# Tuning a nanobody's contacts, substitution by substitution

The target is the OCP N-terminal domain-containing protein from Cyanobacteriota.

Target sequence: MTFATDERTKQAVEQFRGFDVDTQLALLWFGYLDIKDKLIPANQTSAQDTAAALYDQIQAKSKEEQLQAQRDIASRADTDISRAYTALSSSAKLDVWLRLARGMENNTIIPMPSDYKLPENTKGFVDTIKSLEFEQRVDFTRSVVMEMGAK

Starting nanobody, with residues numbered sequentially along the chain: QVQLVESGGGSVQAGGSLRLSCAASGSISSFIAVAWFRQAPGKGREGVAVIDGGTNYADAVKGRFTISQDNAKNTLYLQMNSLKPEDTAMYYCAATYEPPENPFIILSSDFDYWGQGTQVTVSS

Structure prediction before any mutation:
């Protein structure tokens, strides 16, 4: 199943896959910042307990270990956290990354360094992603995060 | 088989008000979530407001729009005050019997039942 059905969104997915892991993490963070004002919080309980449990495990780690856990998930490393991520549904995988991004905002997860700059090779991707509509941006994010986690 | 029918759209000058209605063919109180979405010309569909045990709004409409429902009339409402030209869009009501899967995002894919939409045009 793929969430990216239009050409520009598919292009963004292919471009994203070509970046190194730390660039991928940065792009997820900046992508969240671009769309966060359009997010509407849900008030009910859904089947999200598995995402929350994994997030809590990551949050409980040191800041350095929190970043390494994110790297391990994105690089598909064979670690306990990365294997737990792989077992999640596609929606729960997205939920983990949204929780991580909110944690970065409120400093419970290691924040983006204030002086970080995206590499020059991301310029084409940024142009493409900024041309997408909100739900296309979400479809992009679901498509890339569903492939993360231990093989 | 649930049907949703929107009404109350129209043209209004900036600063004006409209109230949208969405009549449900079945019991509206049986839905886990009901929502309004909108789609501006040339843009993608985006969420406006939701009732899912509490109410939440997109930042662009907070303080100006109010979502409500009347269970006796099986009708969902969107009261739209202080309208701006950027509120011009086709407005859709939507409903589902299943809770949204993600606690931070209300998406059109979370909703199973949709109306055909009602046009709102706000002139400057």
């Amino acid at each position: 199943m793929t969430f990216a059905t239009d050409e520009r969104t598919k292009q963004a997915v292919e471009q994203f896959r070509g970046f190194d892991v730390d660039t991928q993490l940065a792009l997820l963070w900046f992508g969240y910042l671009d769309i966060k004002d359009k997010l509407i919080p849900a008030n009910q309980t859904s089947a999200q307990d598995t995402a929350a449990a994994l997030y809590d495990q990551i949050q409980a780690k040191s800041k350095e270990e929190q970043l390494q856990a994110q790297r391990d998930i994105a690089s598909r490393a064979d670690t306990d956290i990365s294997r737990a991520y792989t077992a999640l549904s596609s929606s729960a995988k997205l939920d983990v990354w949204l929780r991580l991004a909110r944690g970065m905002e409120n400093n419970t997860i290691i924040p983006m360094p204030s002086d970080y700059k995206l590499p020059e090779n991301t310029k084409g991707f940024v142009d493409t992603i900024k041309s997408l509509e909100f739900e296309q941006r979400v479809d992009f994010t679901r498509s890339v995060v569903m492939e993360m986690g231990a093989k | 088989q649930v049907q949703l029918v929107e009404s109350g759209g129209g043209s209004v000058q900036a600063g004006g008000s409209l109230r949208l209605s969405c009549a449900a063919s079945g019991s509206i109180s049986s839905f886990i979530a009901v929502a309004w979405f909108r789609q501006a010309p040339g843009k993608g569909r985006e969420g406006v407001a939701v009732i899912d045990g509490g109410t939440n709004y997109a930042d662009a409409v907070k303080g100006r729009f109010t979502i409500s429902q009347d269970n006796a009339k099986n009708t969902l409402y969107l009261q739209m005050n202080s309208l701006k030209p950027e509120d011009t869009a086709m407005y859709y009501c939507a409903a589902t019997y299943e809770p949204p899967e993600n606690p931070f995002i209300i998406l059109s894919s979370d909703f199973d039942y949709w109306g055909q939409g009602t046009q709102v045009t706000v002139s400057s």

Every structure and every binding outcome described here comes from computational prediction; none has been measured in a laboratory.

## I105F + I106W

This variant replaces two neighbouring isoleucines in the binder's CDR3 with larger aromatic residues. It is predicted to leave binding about unchanged, so the starting sequence remains the working design. Ile105 sits against target Leu39, Leu98 and Val138; Phe105 keeps all three contacts and adds Leu94. Ile106 pairs backbone to backbone with target Ile40 and rests on Ile40 and Ala42. Trp106 keeps the pairing and the Ala42 contact but no longer covers the Ile40 side chain, although binder Val50 now does. Nearby, binder Pro103 loses Asp95, and Phe104 loses Leu98 and Arg99. The added aromatic surface is probably offset by these losses.

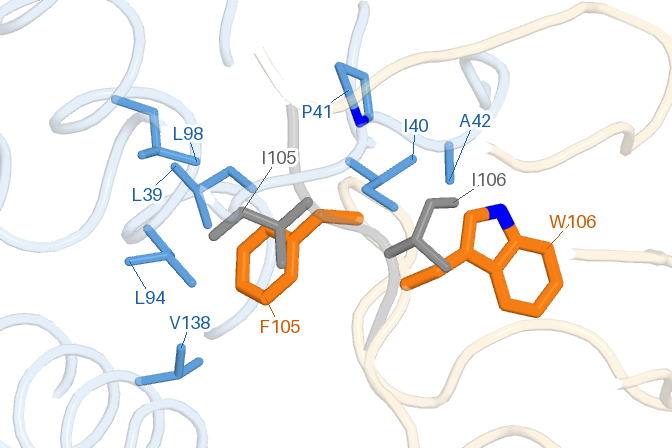
Close-up of I105F and I106W, with the old side chains gray, the new ones orange and the target's residues, including Leu39, Ile40, Ala42, Leu94, Leu98 and Val138, in blue. In every panel, a dashed line is a polar contact in that particular model; a bond that most other predictions lack is treated as absent in the text.

## A58V + S109R

This variant enlarges a small residue in CDR2 and places a positive charge near the end of CDR3. It is predicted to strengthen binding, and it becomes the working design. Ala58 touches target Ile40; Val58 reaches both Ile40 and Lys38. Ser109 has no lasting target contact, whereas Arg109 forms salt bridges with target Glu135 and Asp139, at the cost of lying close to the like-charged Arg142. Opposite charges suit this acidic patch, and the larger valine offers more nonpolar surface to Ile40, so either substitution could contribute. Because they arrive together, their shares cannot be separated.

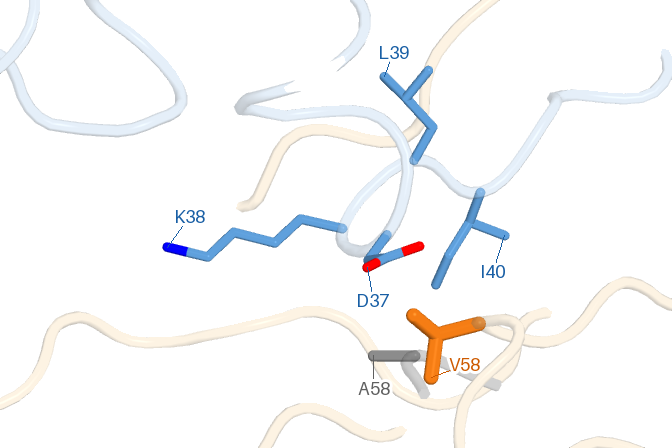
Close-up of A58V beside target Asp37, Lys38, Leu39 and Ile40.

## P103F + I106P

Both substitutions fall in CDR3, one introducing a proline and the other removing one. The variant is predicted to weaken binding greatly, and the working design is unchanged. Pro103 rests on target Gln44 and Ser91, while Phe103 shifts to Ala42. At position 106, proline still touches Ile40 but loses both the backbone pairing with that residue and the contact with Ala42. Binder Asn102 and Phe104 also lose contacts, with Arg142 and Ser91 respectively. The lost backbone pairing is a likely contributor, though the effect of P103F cannot be set apart.

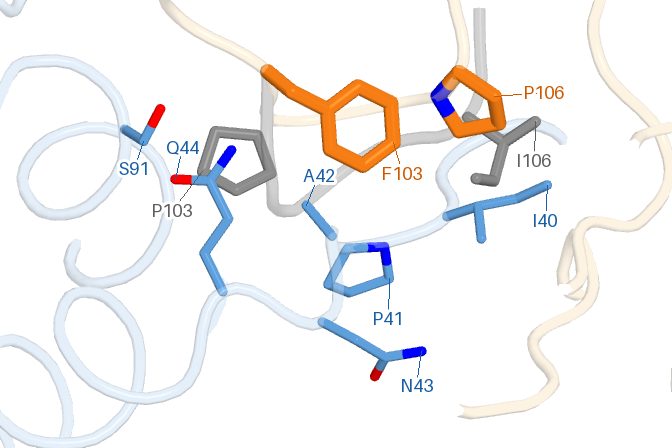
Close-up of P103F and I106P near target Ile40, Pro41, Ala42, Asn43, Gln44 and Ser91.

## L107Y + S108R

Here two adjacent CDR3 residues become larger and more polar. The variant is predicted to weaken binding, so it is not carried forward. Leu107 lies against target Phe134, Glu135 and Val138. Tyr107 keeps the last two and gains a hydrogen bond to Asp139, but loses Phe134. Ser108 bonds to Glu135 through both its backbone and its side chain; Arg108 retains only the backbone bond and, despite its charge, shows no salt bridge. One plausible reason for the decline is that a polar group at 107 suits the greasy Phe134 less well than leucine does.

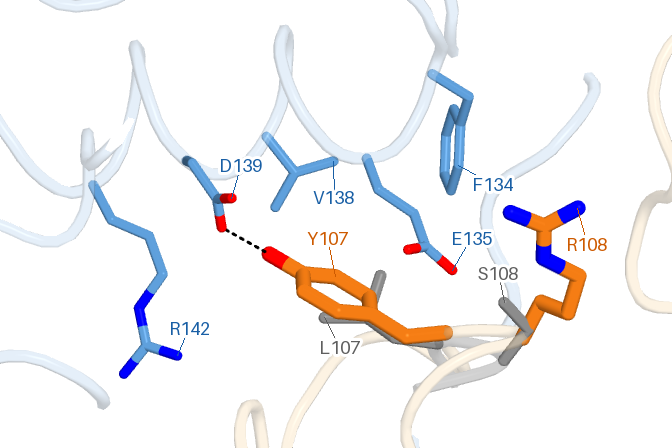
Close-up of L107Y and S108R facing target Phe134, Glu135, Val138, Asp139 and Arg142.

## F104Y + L107A

This variant adds a hydroxyl group at one CDR3 position and trims the side chain at another. It is predicted to weaken binding, and the working design stands. Phe104 pairs with target Ala42 through the backbone and lies across Ala47, Gln48, Ser91, Ala92 and Asp95. Tyr104 moves to Pro41, Asp95, Leu98 and Arg102, with a hydrogen bond to Arg102, while the backbone pairing with Ala42 passes to binder Pro103. Ala107 keeps only a slight touch on Glu135, losing Phe134 and Val138. The smaller side chain at 107 probably leaves nonpolar surface uncovered, but the rearrangement at 104 may matter too.

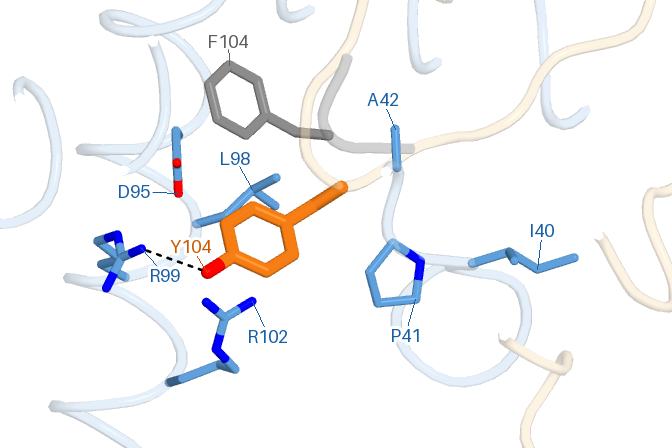
Close-up of F104Y near target Ile40, Pro41, Ala42, Asp95, Leu98, Arg99 and Arg102.

## E101T + L107A

The same alanine substitution now accompanies the replacement of an acidic CDR3 residue by a neutral one. The variant is predicted to weaken binding greatly, and it is set aside. Glu101 forms a salt bridge with target Arg142; Thr101 makes only slight contact there. Ala107 again loses Phe134 and Val138, keeping Glu135. Binder Asn102 and Phe104 also lose their contacts with Arg142 and Ser91. Losing a charge pair and nonpolar coverage together offers a reasonable explanation, without showing which loss costs more.

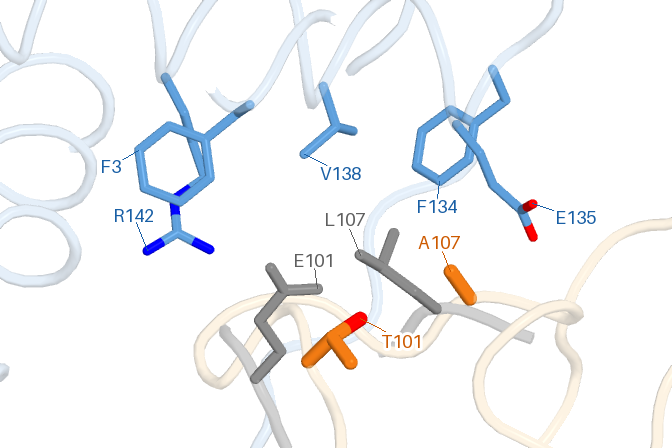
Close-up of L107A and E101T near target Phe3, Phe134, Glu135, Val138 and Arg142.

## P103G + R109S

This variant shrinks two CDR3 side chains, one of them the arginine introduced earlier. It is predicted to leave binding about unchanged, and the working design is kept. Pro103 rests on target Gln44 and Ser91; Gly103 makes only faint contact with Ala42, Thr45 and Ser91. Ser109 gives up the salt bridges to Glu135 and Asp139, retaining a slight touch on Glu135, but also removes the like charge near Arg142. That relief may offset part of the loss. The result also cautions against crediting Arg109 alone for the earlier gain.

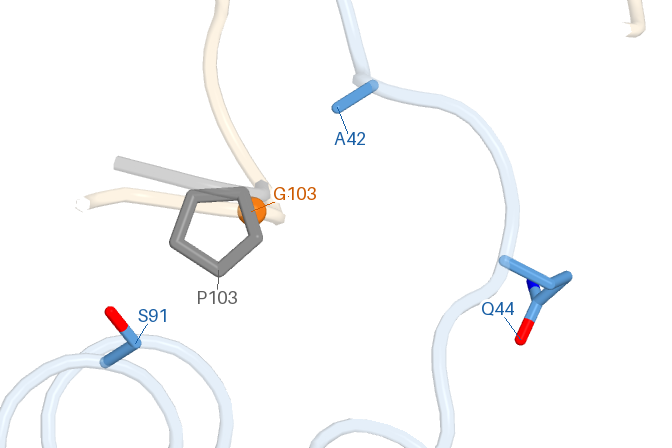
Close-up of P103G beside target Ala42, Gln44 and Ser91.

## P100S + L107F

Position 107 receives an aromatic residue, while a proline near the start of the CDR3 contact region becomes serine. The variant is predicted to weaken binding and does not replace the working design. Pro100 has no lasting target contact, and Ser100 only grazes Gln44. Phe107 keeps Glu135 and Val138 but loses Phe134. Hydrogen bonds to Arg142 appear from the backbone of binder Glu101 and from Asn102, yet they do not rescue the prediction. The bulkier ring may simply fit this site less well than leucine, although P100S could also play a part.

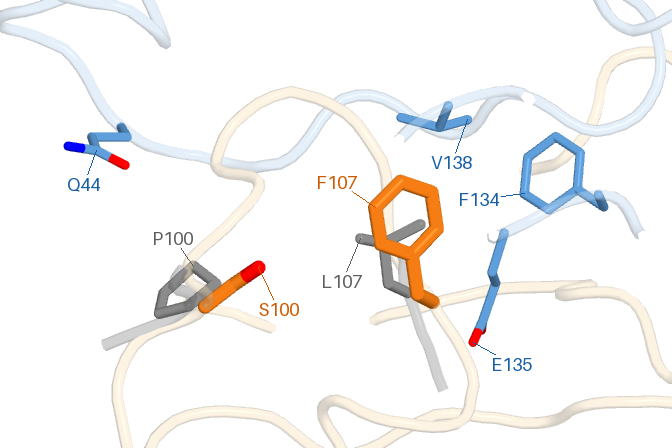
Close-up of L107F and P100S with target Gln44, Phe134, Glu135 and Val138.

## F104Q + S108K

This variant exchanges an aromatic CDR3 residue for a polar one and adds a positive charge four positions later. It is predicted to strengthen binding, and it becomes the new working design. Gln104 keeps the backbone pairing with target Ala42 and hydrogen-bonds to Asp95, but gives up Phe104's contacts with Ala47, Gln48, Ser91 and Ala92. Lys108 retains the backbone hydrogen bond to Glu135 and lies against that residue, replacing serine's side-chain bond. Binder Arg109 now also contacts Glu135 and bonds to it through its backbone. Polar and positive groups suit these acidic neighbours, a plausible basis for the gain, though the two substitutions are not tested apart.

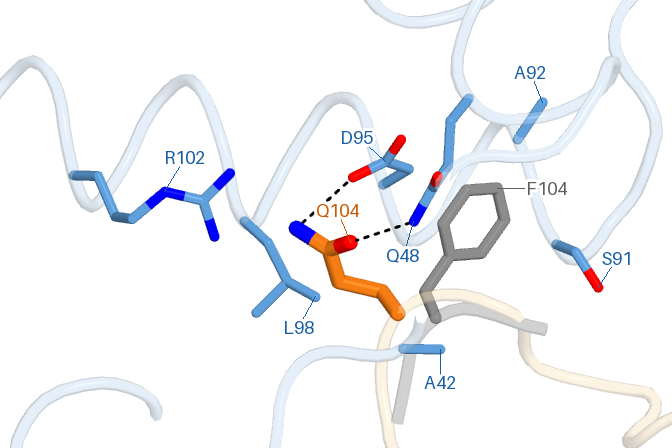
Close-up of F104Q near target Ala42, Gln48, Ser91, Ala92, Asp95, Leu98 and Arg102.

## I105L + L107V

Both substitutions exchange one nonpolar CDR3 side chain for another. The variant is nevertheless predicted to weaken binding greatly, so the working design remains. Ile105 touches target Leu39, Leu98, Phe134 and Val138; Leu105 loses only Phe134. Val107 keeps Glu135 but loses both Phe134 and Val138. Valine is smaller than leucine, which plausibly explains the reduced coverage, but the contacts alone do not fully account for so large a drop.

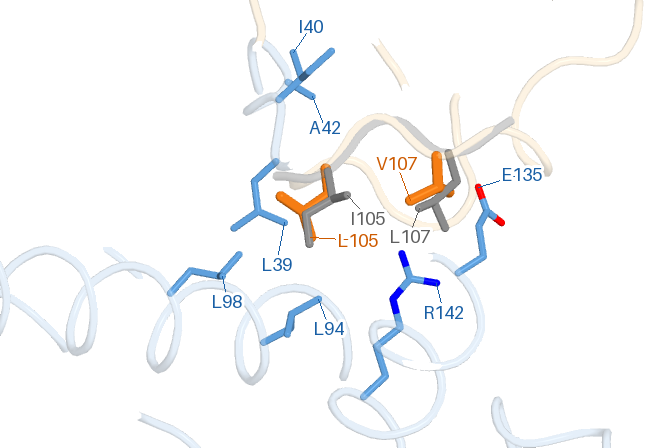
Close-up of I105L and L107V near target Leu39, Ile40, Ala42, Leu94, Leu98, Glu135 and Arg142.

## G53I + R109L

A bulky nonpolar residue enters CDR2, and another replaces the charged residue at 109. The variant is predicted to weaken binding greatly, and it is not adopted. Gly53 has no lasting target contact, whereas Ile53 meets Asn43 and Gln44, both polar. Leu109 loses everything Arg109 provides: the backbone hydrogen bond and packing at Glu135, and the salt bridges with Glu135 and Asp139. Elsewhere, Gln104 loses its backbone pairing with Ala42, and Leu107 loses Phe134. A nonpolar side chain beside two acids is a likely mismatch, but G53I may add to the harm.

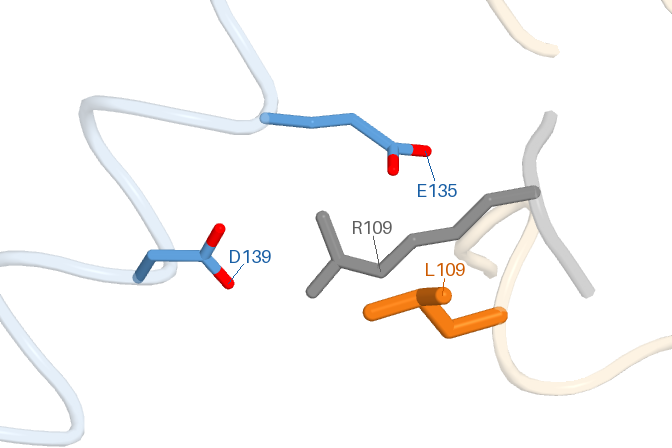
Close-up of R109L facing target Glu135 and Asp139.

## I105F + I106W in the current working design

The aromatic pair returns, now alongside the substitutions at positions 58, 104, 108 and 109. This time it is predicted to strengthen binding, and it is carried forward. Phe105 keeps target Leu39 and Val138, gains Leu94, and loses Leu98 and Phe134. Trp106 preserves the backbone pairing with Ile40 and the contact with Ala42, while binder Val50 again covers Ile40. Asn102 gains a hydrogen bond to Arg142, and Asp52 loses one to Asn43. The large aromatic rings suit a nonpolar surface, but the contacts do not clearly show why the same pair is neutral in the starting design and helpful here.

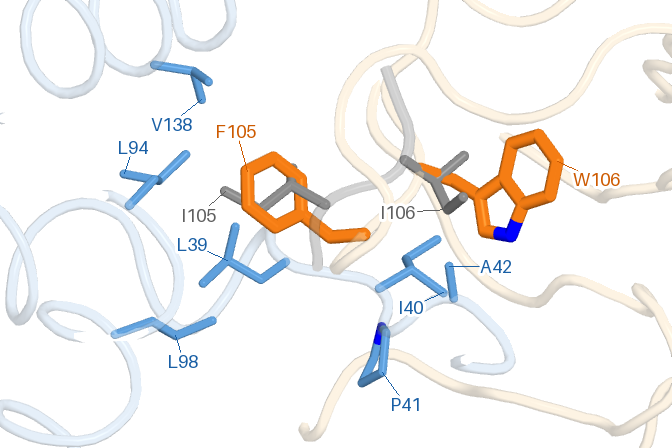
Close-up of I105F and I106W near target Leu39, Ile40, Pro41, Ala42, Leu94, Leu98 and Val138.

## Y57H + W106R

One aromatic residue in CDR2 becomes histidine, and the new tryptophan becomes arginine. The variant is predicted to weaken binding greatly, leaving the working design in place. Tyr57 makes slight contact with target Ile40 and Pro41; His57 touches only Pro41. Arg106 still pairs with the Ile40 backbone but loses the contact with Ala42, and Asn102 loses its hydrogen bond to Arg142. A charged side chain probably suits this nonpolar spot poorly, even with the backbone pairing intact.

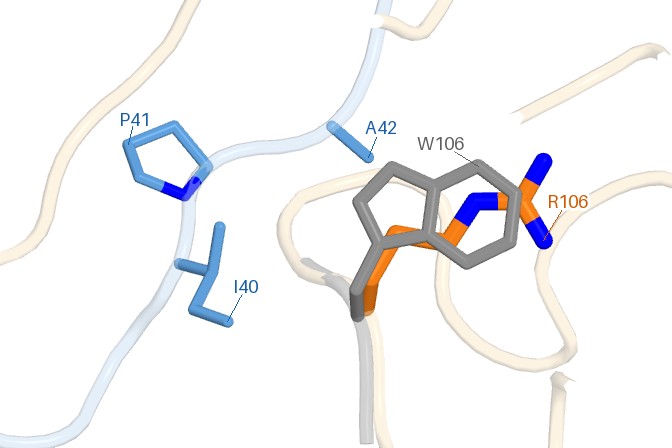
Close-up of W106R beside target Ile40, Pro41 and Ala42.

## Q104N + R109N

Asparagine replaces both the glutamine and the arginine in CDR3. The variant is predicted to weaken binding greatly, and it is passed over. Asn104 keeps the backbone pairing with target Ala42 but leaves Asp95 and Leu98 for Ser91 and Leu94, adding a hydrogen bond to the backbone of Ser91. Asn109 still packs against and hydrogen-bonds to Glu135, yet loses the salt bridges with Glu135 and Asp139. The missing positive charge is one likely cause; the shorter side chain at 104 may be another.

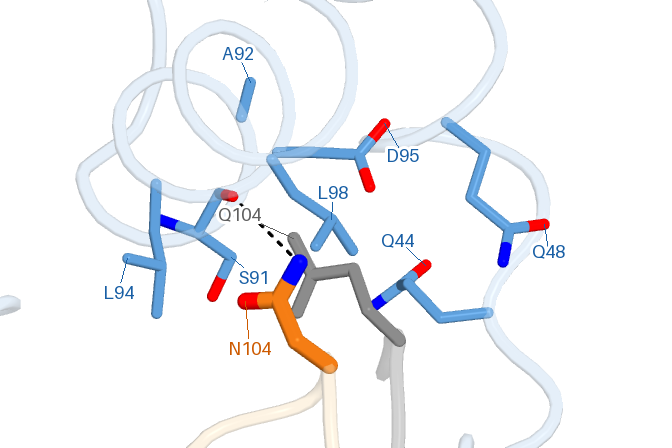
Close-up of Q104N near target Gln44, Gln48, Ser91, Ala92, Leu94, Asp95 and Leu98.

## E101D + R109K

Both substitutions preserve charge while changing the side chain that carries it. The variant is predicted to leave binding about unchanged, so the working design is retained. Glu101 only grazes target Arg142, while Asp101 forms a salt bridge with it. Lys109 keeps the backbone hydrogen bond to Glu135 and the salt bridge with Asp139, but loses the salt bridge and packing at Glu135. Binder Pro100 also gains contact with Gln44. The charge pair gained at one position may balance the one lost at the other.

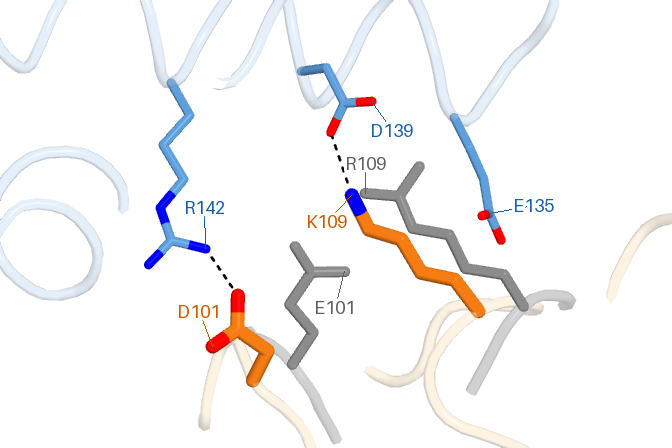
Close-up of R109K and E101D near target Glu135, Asp139 and Arg142.

## The final design

The best design overall carries A58V + F104Q + I105F + I106W + S108K + S109R. It is predicted to bind far more strongly than the starting nanobody, with moderate confidence in the modelled interface.

Final nanobody sequence: QVQLVESGGGSVQAGGSLRLSCAASGSISSFIAVAWFRQAPGKGREGVAVIDGGTNYVDAVKGRFTISQDNAKNTLYLQMNSLKPEDTAMYYCAATYEPPENPQFWLKRDFDYWGQGTQVTVSS

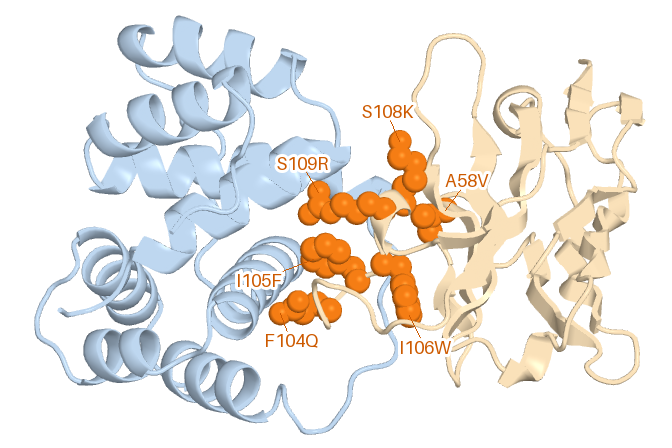
The whole final complex, with the target pale blue, the binder pale orange and the side chains that differ from the start shown as orange spheres.

## What this target wants from a binder

The predictions favor a CDR3 that combines nonpolar contacts with positive charge. At 105 and 106, large aromatic residues are favored in the later background, facing target Leu39, Leu94, Val138 and Ala42. Position 106 also needs to preserve the backbone pairing with Ile40; proline and arginine both appear in greatly weakened variants.

Leucine is the favored choice at 107. Tyrosine, alanine, phenylalanine and valine all lose contact with target Phe134, and every variant containing them is predicted to be weaker, though each has a partner substitution.

Near Glu135 and Asp139, the predictions favor positive charge at 109, where arginine and lysine perform similarly. Leucine and asparagine accompany large losses, but serine is neutral in an earlier background, so the need for charge may depend on context. Lysine at 108 accompanies a gain, whereas arginine there accompanies a loss, so charge alone is not a sufficient guide.

At 104, glutamine is favored beside target Asp95, while tyrosine and asparagine occur in weaker variants. An acid at 101 can engage Arg142, and valine at 58 suits Ile40 and Lys38. The predictions advise against a bulky nonpolar residue at 53, with the caution that it is tested only alongside the loss of Arg109.